Q: The target is an acetyltransferase from Proteus hauseri.

Target sequence: MKKKNFTFEHITANDWLFFHDLYISQNVMKYISGVMTEEQIKEAFESRLPIWNIHSTHWLCMVIRNEKKAPMGLIGLKIVESQAEEQGITAEVGFIIEPQYAGQGLATKALMSMLVDERFKLITRFIAVVTAGNLASEQVLKKSGFTFKDITKENYLINNVLYDDHNYELLR

Starting minibinder sequence: MSEEEVIRRLRIYFRFGRGFAFASVRFGGKVYVFYMDPPRGLSREEIEERLREEAEAFIREILEEERRR

The two are predicted to dock like this:
């Protein structure tokens, strides 16, 4: 049996260069955002630094590292507003895998591993929003147990083009 | 707390998917994930035992590294 492992832990200030390199890469970000200014990238990074708990309104952002401690991507979630009278908590999940590690099932394994973390046991509904055309992310969601729910037409602007959002859900 | 007590207290979660199995454990503020392509012929219990052994051995190595500091 070949040893294979990875870790994820909360992003810190020391992760700036990795975060920045991901966010300036158009191949990585083409279905996530348009070209961001340096100020926008810095704001996104800084918004993810605070300590997170189930009552937080910012993204929990964790760095995925291999056994040699090299960063391979980002994974996380954000608590979102639940429907009125909903008993459980809803969270939106997100992930970004560096291209050199893509196509190896890493995102699926990381997402499935995050979902079983005891910190999230009160979350009963996970959602994910995928820009239309991002087939790789849709496959990760399906393999992780998410189900396609609906489409929000022309909902997101990337580089002056409106894209549909494909909405996914996992109930537990 | 002794090394053996720490190991005994580990909470390890197992998950099985198509063509893979993994164990995850939260320790020292990190989540460690160990995964394998399960050989044919192993029961779920045998796969879990192998993954548990891998996870425990790895955490022992961390504890021993910390003791050397």
């Amino acid at each position: 049996m070949k040893k294979k492992n990875f870790t994820f832990e909360h992003i810190t200030a020391n992760d700036w260069l990795f975060f920045h390199d991901l966010y300036i890469s158009q191949n990585v970000m083409k279905y996530i955002s348009g070209v961001m200014t340096e100020e926008q990238i810095k704001e996104a990074f800084e918004s993810r630094l605070p300590i997170w708990n189930i009552h937080s309104t910012h993204w929990l952002c964790m760095v995925i590292r291999n056994e040699k401690k090299a960063p391979m991507g980002l994974i996380g979630l954000k608590i979102v507003e639940s429907q009125a009278e909903e008993q459980g908590i809803t969270a939106e999940v997100g992930f970004i895998i560096e291209p050199q590690y893509a196509g190896q099932g890493l995102a699926t394994k990381a997402l499935m591993s995050m979902l079983v973390d005891e910190r999230f046991k009160l979350i009963t509904r996970f959602i994910a929003v995928v820009t239309a055309g991002n087939l790789a992310s849709e496959q990760v969601l399906k393999k992780s147990g998410f189900t396609f729910k609906d489409i929000t037409k022309e909902n997101y602007l990337i580089n002056n083009v409106l894209y549909d959002d494909h909405n996914y859900e996992l109930l537990r | 707390m002794s090394e053996e007590e720490v190991i005994r207290r580990l909470r390890i979660y197992f998950r099985f998917g198509r063509g893979f199995a993994f164990a995850s454990v939260r320790f020292g503020g990190k989540v460690y994930v160990f995964y394998m392509d399960p050989p044919r012929g192993l029961s779920r219990e045998e796969i879990e035992e192998r993954l548990r052994e891998e996870a425990e051995a790895f955490i022992r190595e961390i504890l021993e590294e910390e003791r050397r500091r």

A: All structures and binding effects discussed here are computed predictions, not measurements.

Q: Is there any binding benefit from F22Y?

A: None. It is predicted to be a liability. The substitution adds a hydroxyl to Phe22 in the binder's second strand, making the ring's tip polar. Neither design has a reliable placement on the target, so contacts cannot explain the loss. The starting design remains the reference, the best so far, against which each mutant is judged.

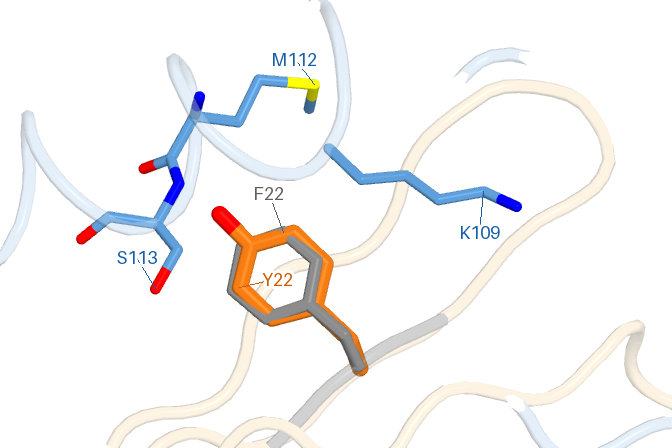
F22Y with target Lys109, Met112 and Ser113, showing the old side chain in gray, the new one in orange and target residues in blue. Throughout, dashed lines are the polar contacts of just the one model drawn; only those that persist from model to model count as bonds in the text.

Q: Is V31M+V33M a neutral change as far as binding goes?

A: No, it is predicted to be detrimental. Two valines in the binder's third strand become longer, more flexible methionines. Valine branches close to the backbone, which suits strands, so the sheet may lose some support. The binding mode is uncertain, though, and neither substitution can be blamed individually.

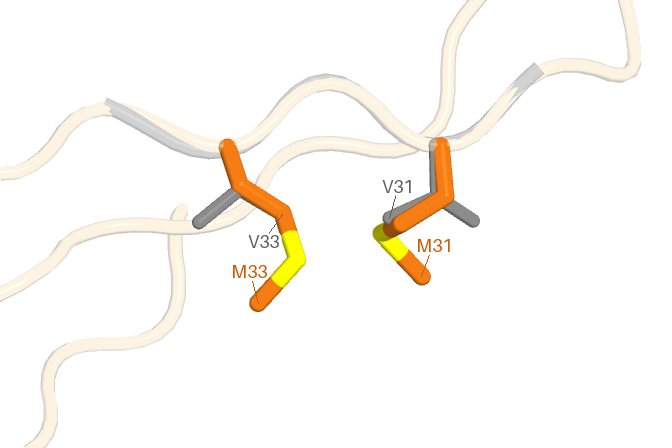
V31M+V33M, with the old binder overlaid on the new pose and no target residue near enough to draw.

Q: Would you expect Y13H+V31G to loosen the binder's hold on the target?

A: Yes, the modelled hold loosens. Binder Tyr13, in the first strand, becomes a smaller, more polar histidine, while Val31 loses its side chain. Glycine often destabilizes strands, but the substitutions come together and there is no trustworthy interface to interpret.

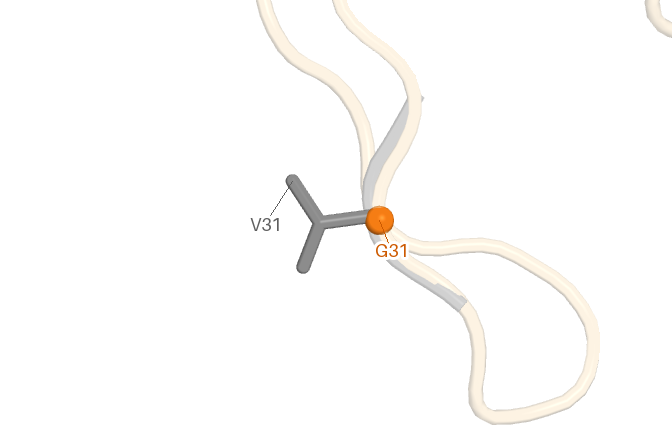
V31G, with the old binder overlaid on the new pose and no target residue within drawing range.

Q: Would the Y13G mutant bind less well than the reference?

A: Yes, less well, according to the prediction. Removing the ring from the binder's first strand could cost packing surface or make the backbone too flexible. With the complex unresolved, either explanation is conjecture.

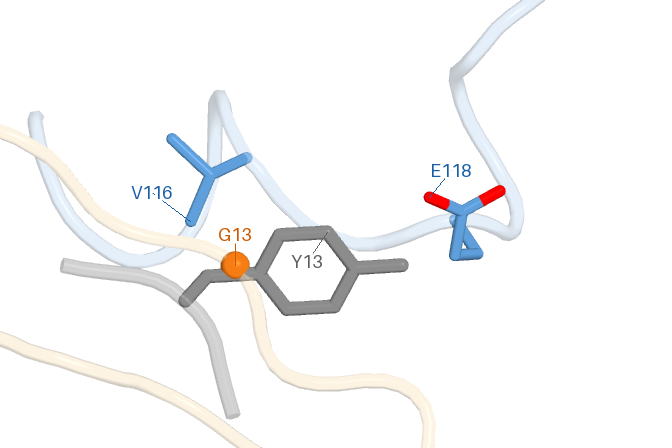
Y13G with target Val116 and Glu118.

Q: Does K30Y+V31T make this a better binder?

A: No, it is computed to be a worse one. In the binder's third strand, an aromatic ring replaces the positive charge of Lys30, and Val31 exchanges a methyl for a hydroxyl. No dependable contacts are available, and this mutant does not separate the two effects.

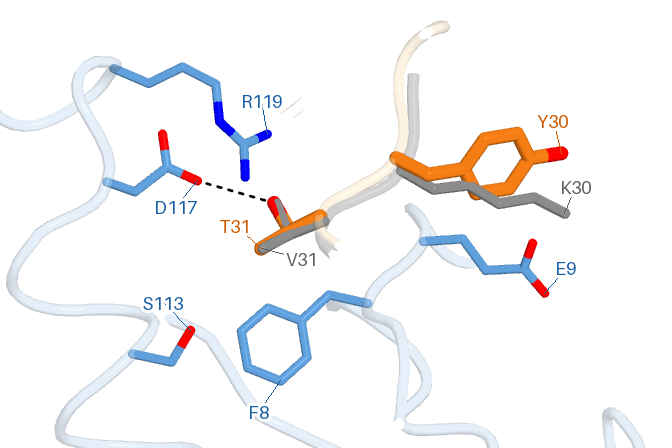
K30Y+V31T with target Phe8, Glu9, Ser113, Asp117 and Arg119.

Q: Does E54A bring any binding benefit?

A: None. It is a predicted liability. Glu54, in the binder's second helix, loses its charge and most of its length. Alanine generally suits helices, so poor helix formation is an unlikely cause, but the placement on the target is too uncertain to suggest another.

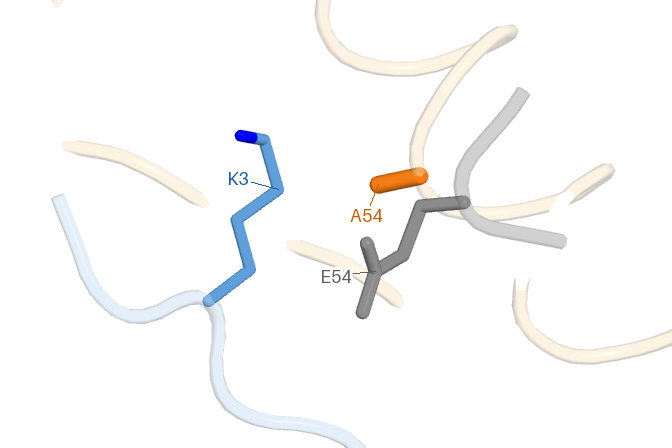
E54A with target Lys3.

Q: Is D37E+E53R neutral for binding?

A: No, the computed effect is detrimental. Binder Asp37, in a loop, grows by a methylene, and Glu53, in the second helix, reverses its charge. There is no credible binding mode to account for the result. The starting design is still the reference.

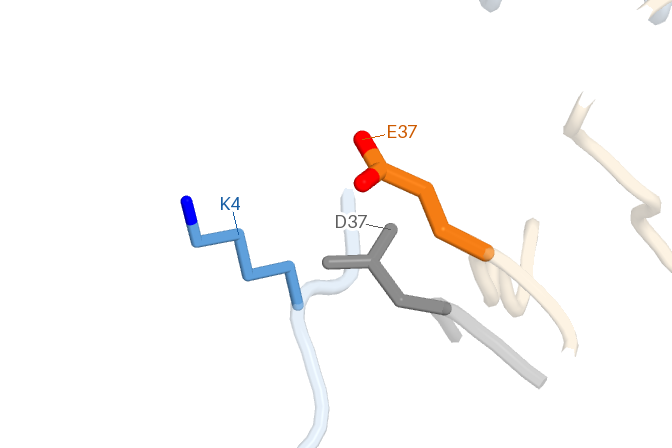
D37E with target Lys4.

Q: Would you expect R26F to loosen the hold?

A: No, it is predicted to tighten it. Arg26 in the binder's second strand becomes phenylalanine, and the binder now takes a defined position, with the new ring resting against target Arg119. An aromatic face can lie along an arginine, whereas another arginine might repel it. That is an inference, since the old contacts are unknown. This mutant becomes the reference.

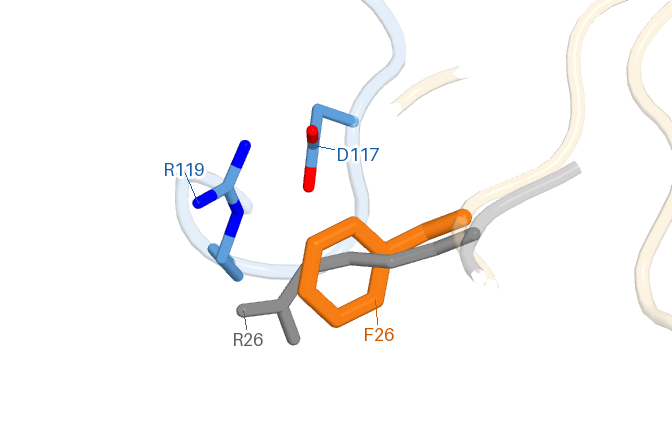
R26F with target Asp117 and Arg119.

Q: Would adding E54Y make it bind less well?

A: No, it is expected to bind far better. Binder Glu54 only grazes target Lys3 and Lys4. Tyr54 packs against both, and forms hydrogen bonds to the target's Lys4 backbone and to Asn5. Elsewhere, binder Met36 gains contact with target Met1 and Lys3, and binder Phe58 with target Asn5. Binder Phe20 and Phe22 lose their packing against target Lys109 and Ser113, respectively.

An acid might seem the natural partner for lysines, but their long hydrocarbon stems also offer a surface for a ring. Since alanine here lowers predicted binding in the starting design, the gain probably reflects tyrosine's bulk and hydrogen bonding more than the removal of charge. E54Y joins R26F in the reference.

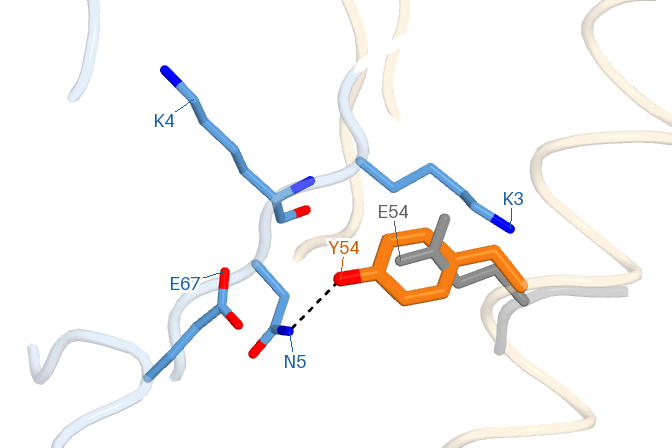
E54Y with target Lys3, Lys4, Asn5 and Glu67.

Q: Does V31T by itself make this a better binder?

A: No, predicted binding is about the same. Like valine, binder Thr31 lies against target Phe8 and pairs with it backbone to backbone. Its hydroxyl adds a hydrogen bond to target Asp117, while binder Arg11 loses its packing against target Glu118. These changes may offset each other, and the reference keeps Val31.

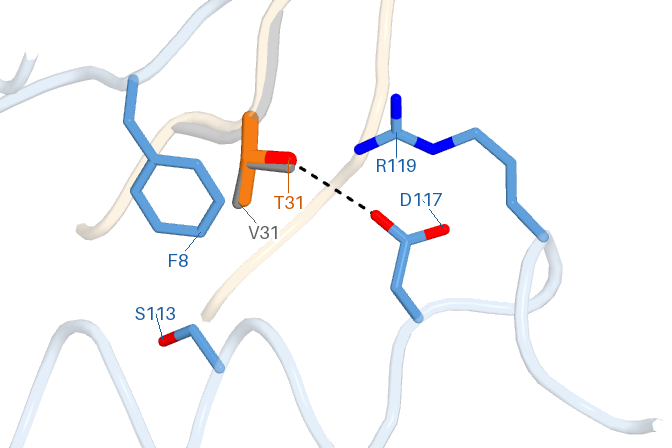
V31T with target Phe8, Ser113, Asp117 and Arg119.

Q: Any binding benefit from F22I+V31T?

A: Yes, a predicted benefit. Binder Ile22 keeps phenylalanine's contacts with target Lys109 and Met112 and also reaches Ser113. Binder Thr31 stays paired with target Phe8 and hydrogen-bonds to both Asp117 and Arg119. Nearby, binder Phe20 regains target Lys109, binder Ser24 hydrogen-bonds to target Ser113, and binder Val33 meets target Phe8. In exchange, binder Met36 leaves target Lys3, and binder Tyr54 loses its bond to the target's Lys4 backbone.

V31T alone makes little difference, which points to F22I or to the combination. Perhaps the smaller, strand-friendly isoleucine lets the sheet settle against the target's helix. Both substitutions enter the reference.

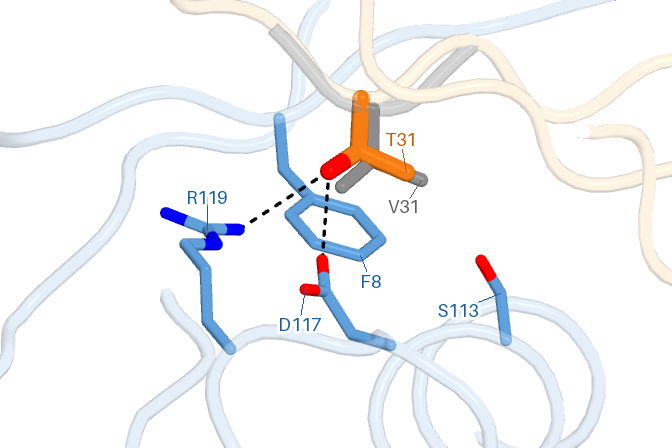
V31T, from F22I+V31T, with target Phe8, Ser113, Asp117 and Arg119.

Q: Is I22E a neutral change for binding?

A: No, it is predicted to be severely detrimental. Binder Glu22 still touches target Lys109 and forms a salt bridge with it, but gives up Met112 and Ser113. Binder Arg15 also loses its hydrogen bond to the target's Met112 backbone and its contact with Val116, and binder Phe20 comes away from target Lys109. The salt bridge apparently cannot repay the cost of putting a charge into this largely nonpolar patch.

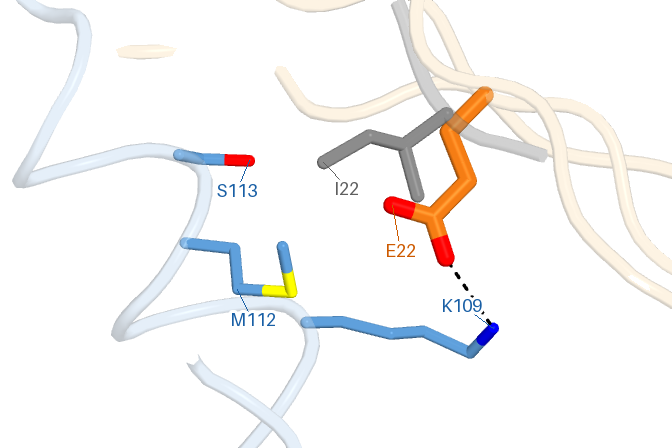
I22E with target Lys109, Met112 and Ser113.

Q: Would you expect R15L to loosen the hold?

A: Yes, it loosens in the prediction. Arg15, in the binder's first strand, lies against target Met112 and Val116 and hydrogen-bonds to the Met112 backbone. Leucine keeps only the Met112 packing. Binder Tyr13 picks up contact with target Met112 and hydrogen bonds to Ser113, but binder Phe20 and Ile22 both lose target Met112, and Ile22 also loses target Ser113. Arginine's reach and polar tip seem to help seat this part of the sheet.

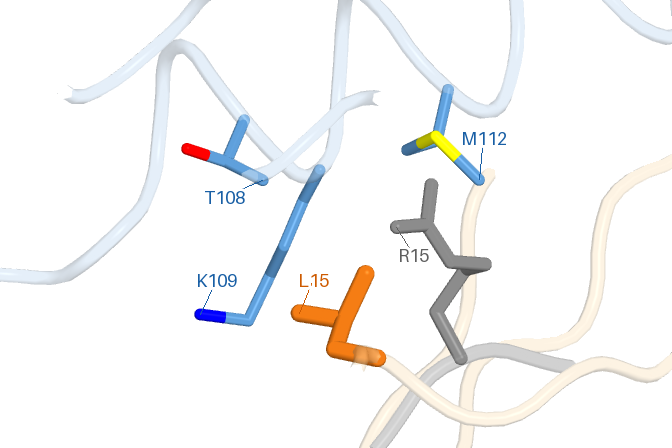
R15L with target Thr108, Lys109 and Met112, the old binder overlaid on the new pose.

Q: Would the L63I mutant bind less well than the reference?

A: No, it is expected to bind about as well. At position 63 in the binder's second helix, neither leucine nor isoleucine makes lasting contact with the target, which probably explains the indifference. Leu63 stays.

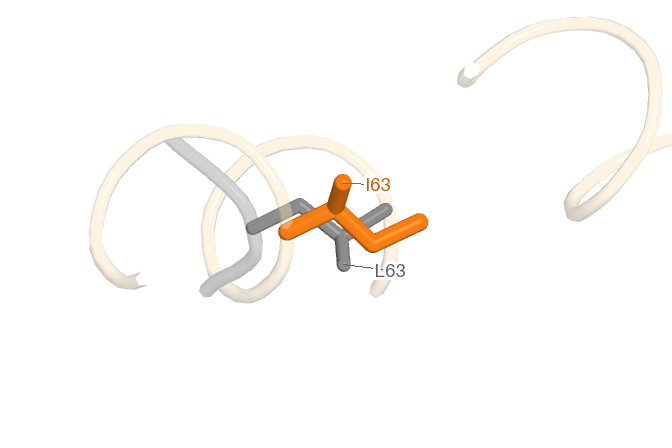
L63I, with no target residue close enough to show.

Q: Does F20E make this a better binder?

A: No, the prediction is a worse one. Phe20, in the binder's second strand, rests on target Lys109 and Met112, while glutamate finds no stable contact despite the nearby lysine. Binder Arg15 loses its bond to the target's Met112 backbone and its packing against Val116, and binder Ile22 loses target Met112. New contacts from binder Tyr13 to target Met112 and Ser113 do not make up for this. The ring likely supports the whole cluster around that methionine.

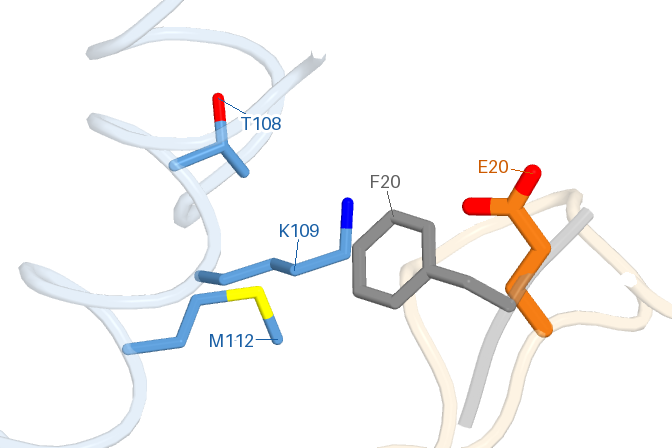
F20E with target Thr108, Lys109 and Met112.

Q: Is there any binding benefit from K30R?

A: No benefit and no harm are predicted. Binder Lys30 already lies against target Glu9. Arginine keeps that contact, adds a salt bridge to it and touches target Thr7. Surface salt bridges compete with water and often yield little, which may be the case here. The reference keeps Lys30.

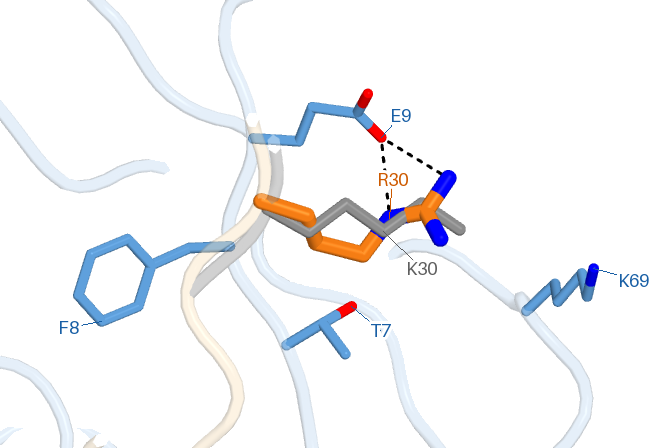
K30R with target Thr7, Phe8, Glu9 and Lys69.

Q: Is Y35W neutral as far as binding goes?

A: Yes, it is modelled as neutral. In the binder's third strand, Trp35 retains tyrosine's backbone hydrogen bond to target Lys4 and its packing against Lys4, Phe6 and Lys109, though it loses Asn5. Either ring seems adequate, and Tyr35 stays.

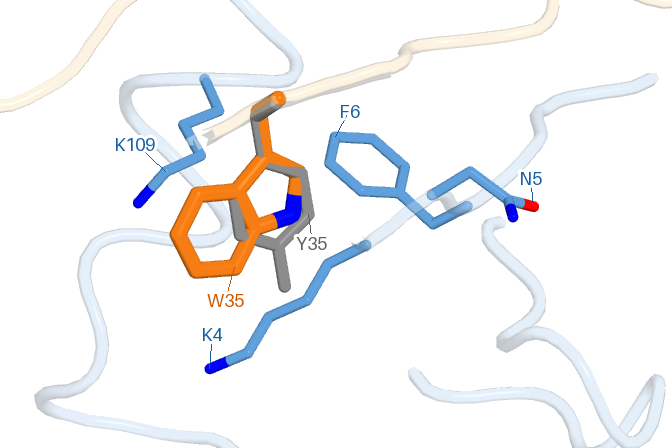
Y35W with target Lys4, Asn5, Phe6 and Lys109.

Q: Which design comes out best overall?

A: The one carrying F22I+R26F+V31T+E54Y. It is predicted to bind far better than the starting design, and its interface is modelled with confidence.

Final sequence: MSEEEVIRRLRIYFRFGRGFAIASVFFGGKTYVFYMDPPRGLSREEIEERLREYAEAFIREILEEERRR

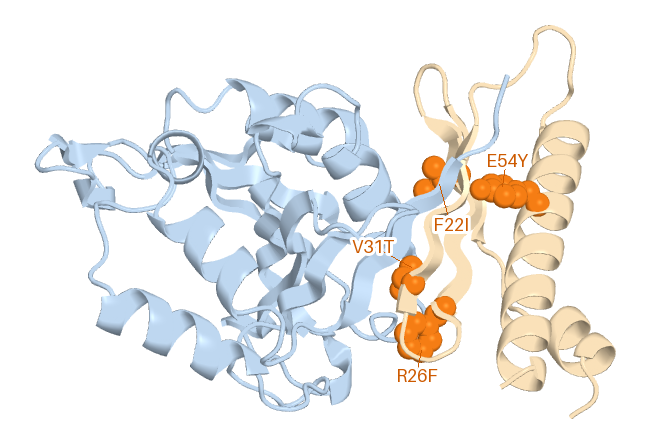
The whole final complex, with the target pale blue, the binder pale orange and side chains that differ from the start as orange spheres.

Q: What does this target want from a binder?

A: The predictions favor a binder strand that pairs with the target's N-terminal strand. Binder Thr31, Val33 and Tyr35 make backbone hydrogen bonds to target Phe8, Phe6 and Lys4, respectively. Beside this pairing, they strongly favor tyrosine at binder position 54, packing along target Lys3 and Lys4 and hydrogen-bonding to Asn5, which binder Phe34 and Phe58 also touch.

Against the target helix bearing Lys109, Met112, Ser113 and Val116, they favor nonpolar side chains at binder positions 20 and 22, here phenylalanine and isoleucine, the latter in company with Thr31. Binder position 15 prefers long, hydrogen-bonding arginine to leucine. At the adjoining target loop, an aromatic ring at binder position 26 suits Arg119, while binder Arg11 and Tyr13 supply polar partners for target Glu118.

The predictions argue against glutamate at binder position 20 and especially 22, however inviting target Lys109 looks. With less structural support, they also discourage stripping binder positions 13 or 54 of their bulk. An extra hydrogen bond or salt bridge alone brings little predicted gain, so preserve the packing around target Met112 and the N-terminal lysines first.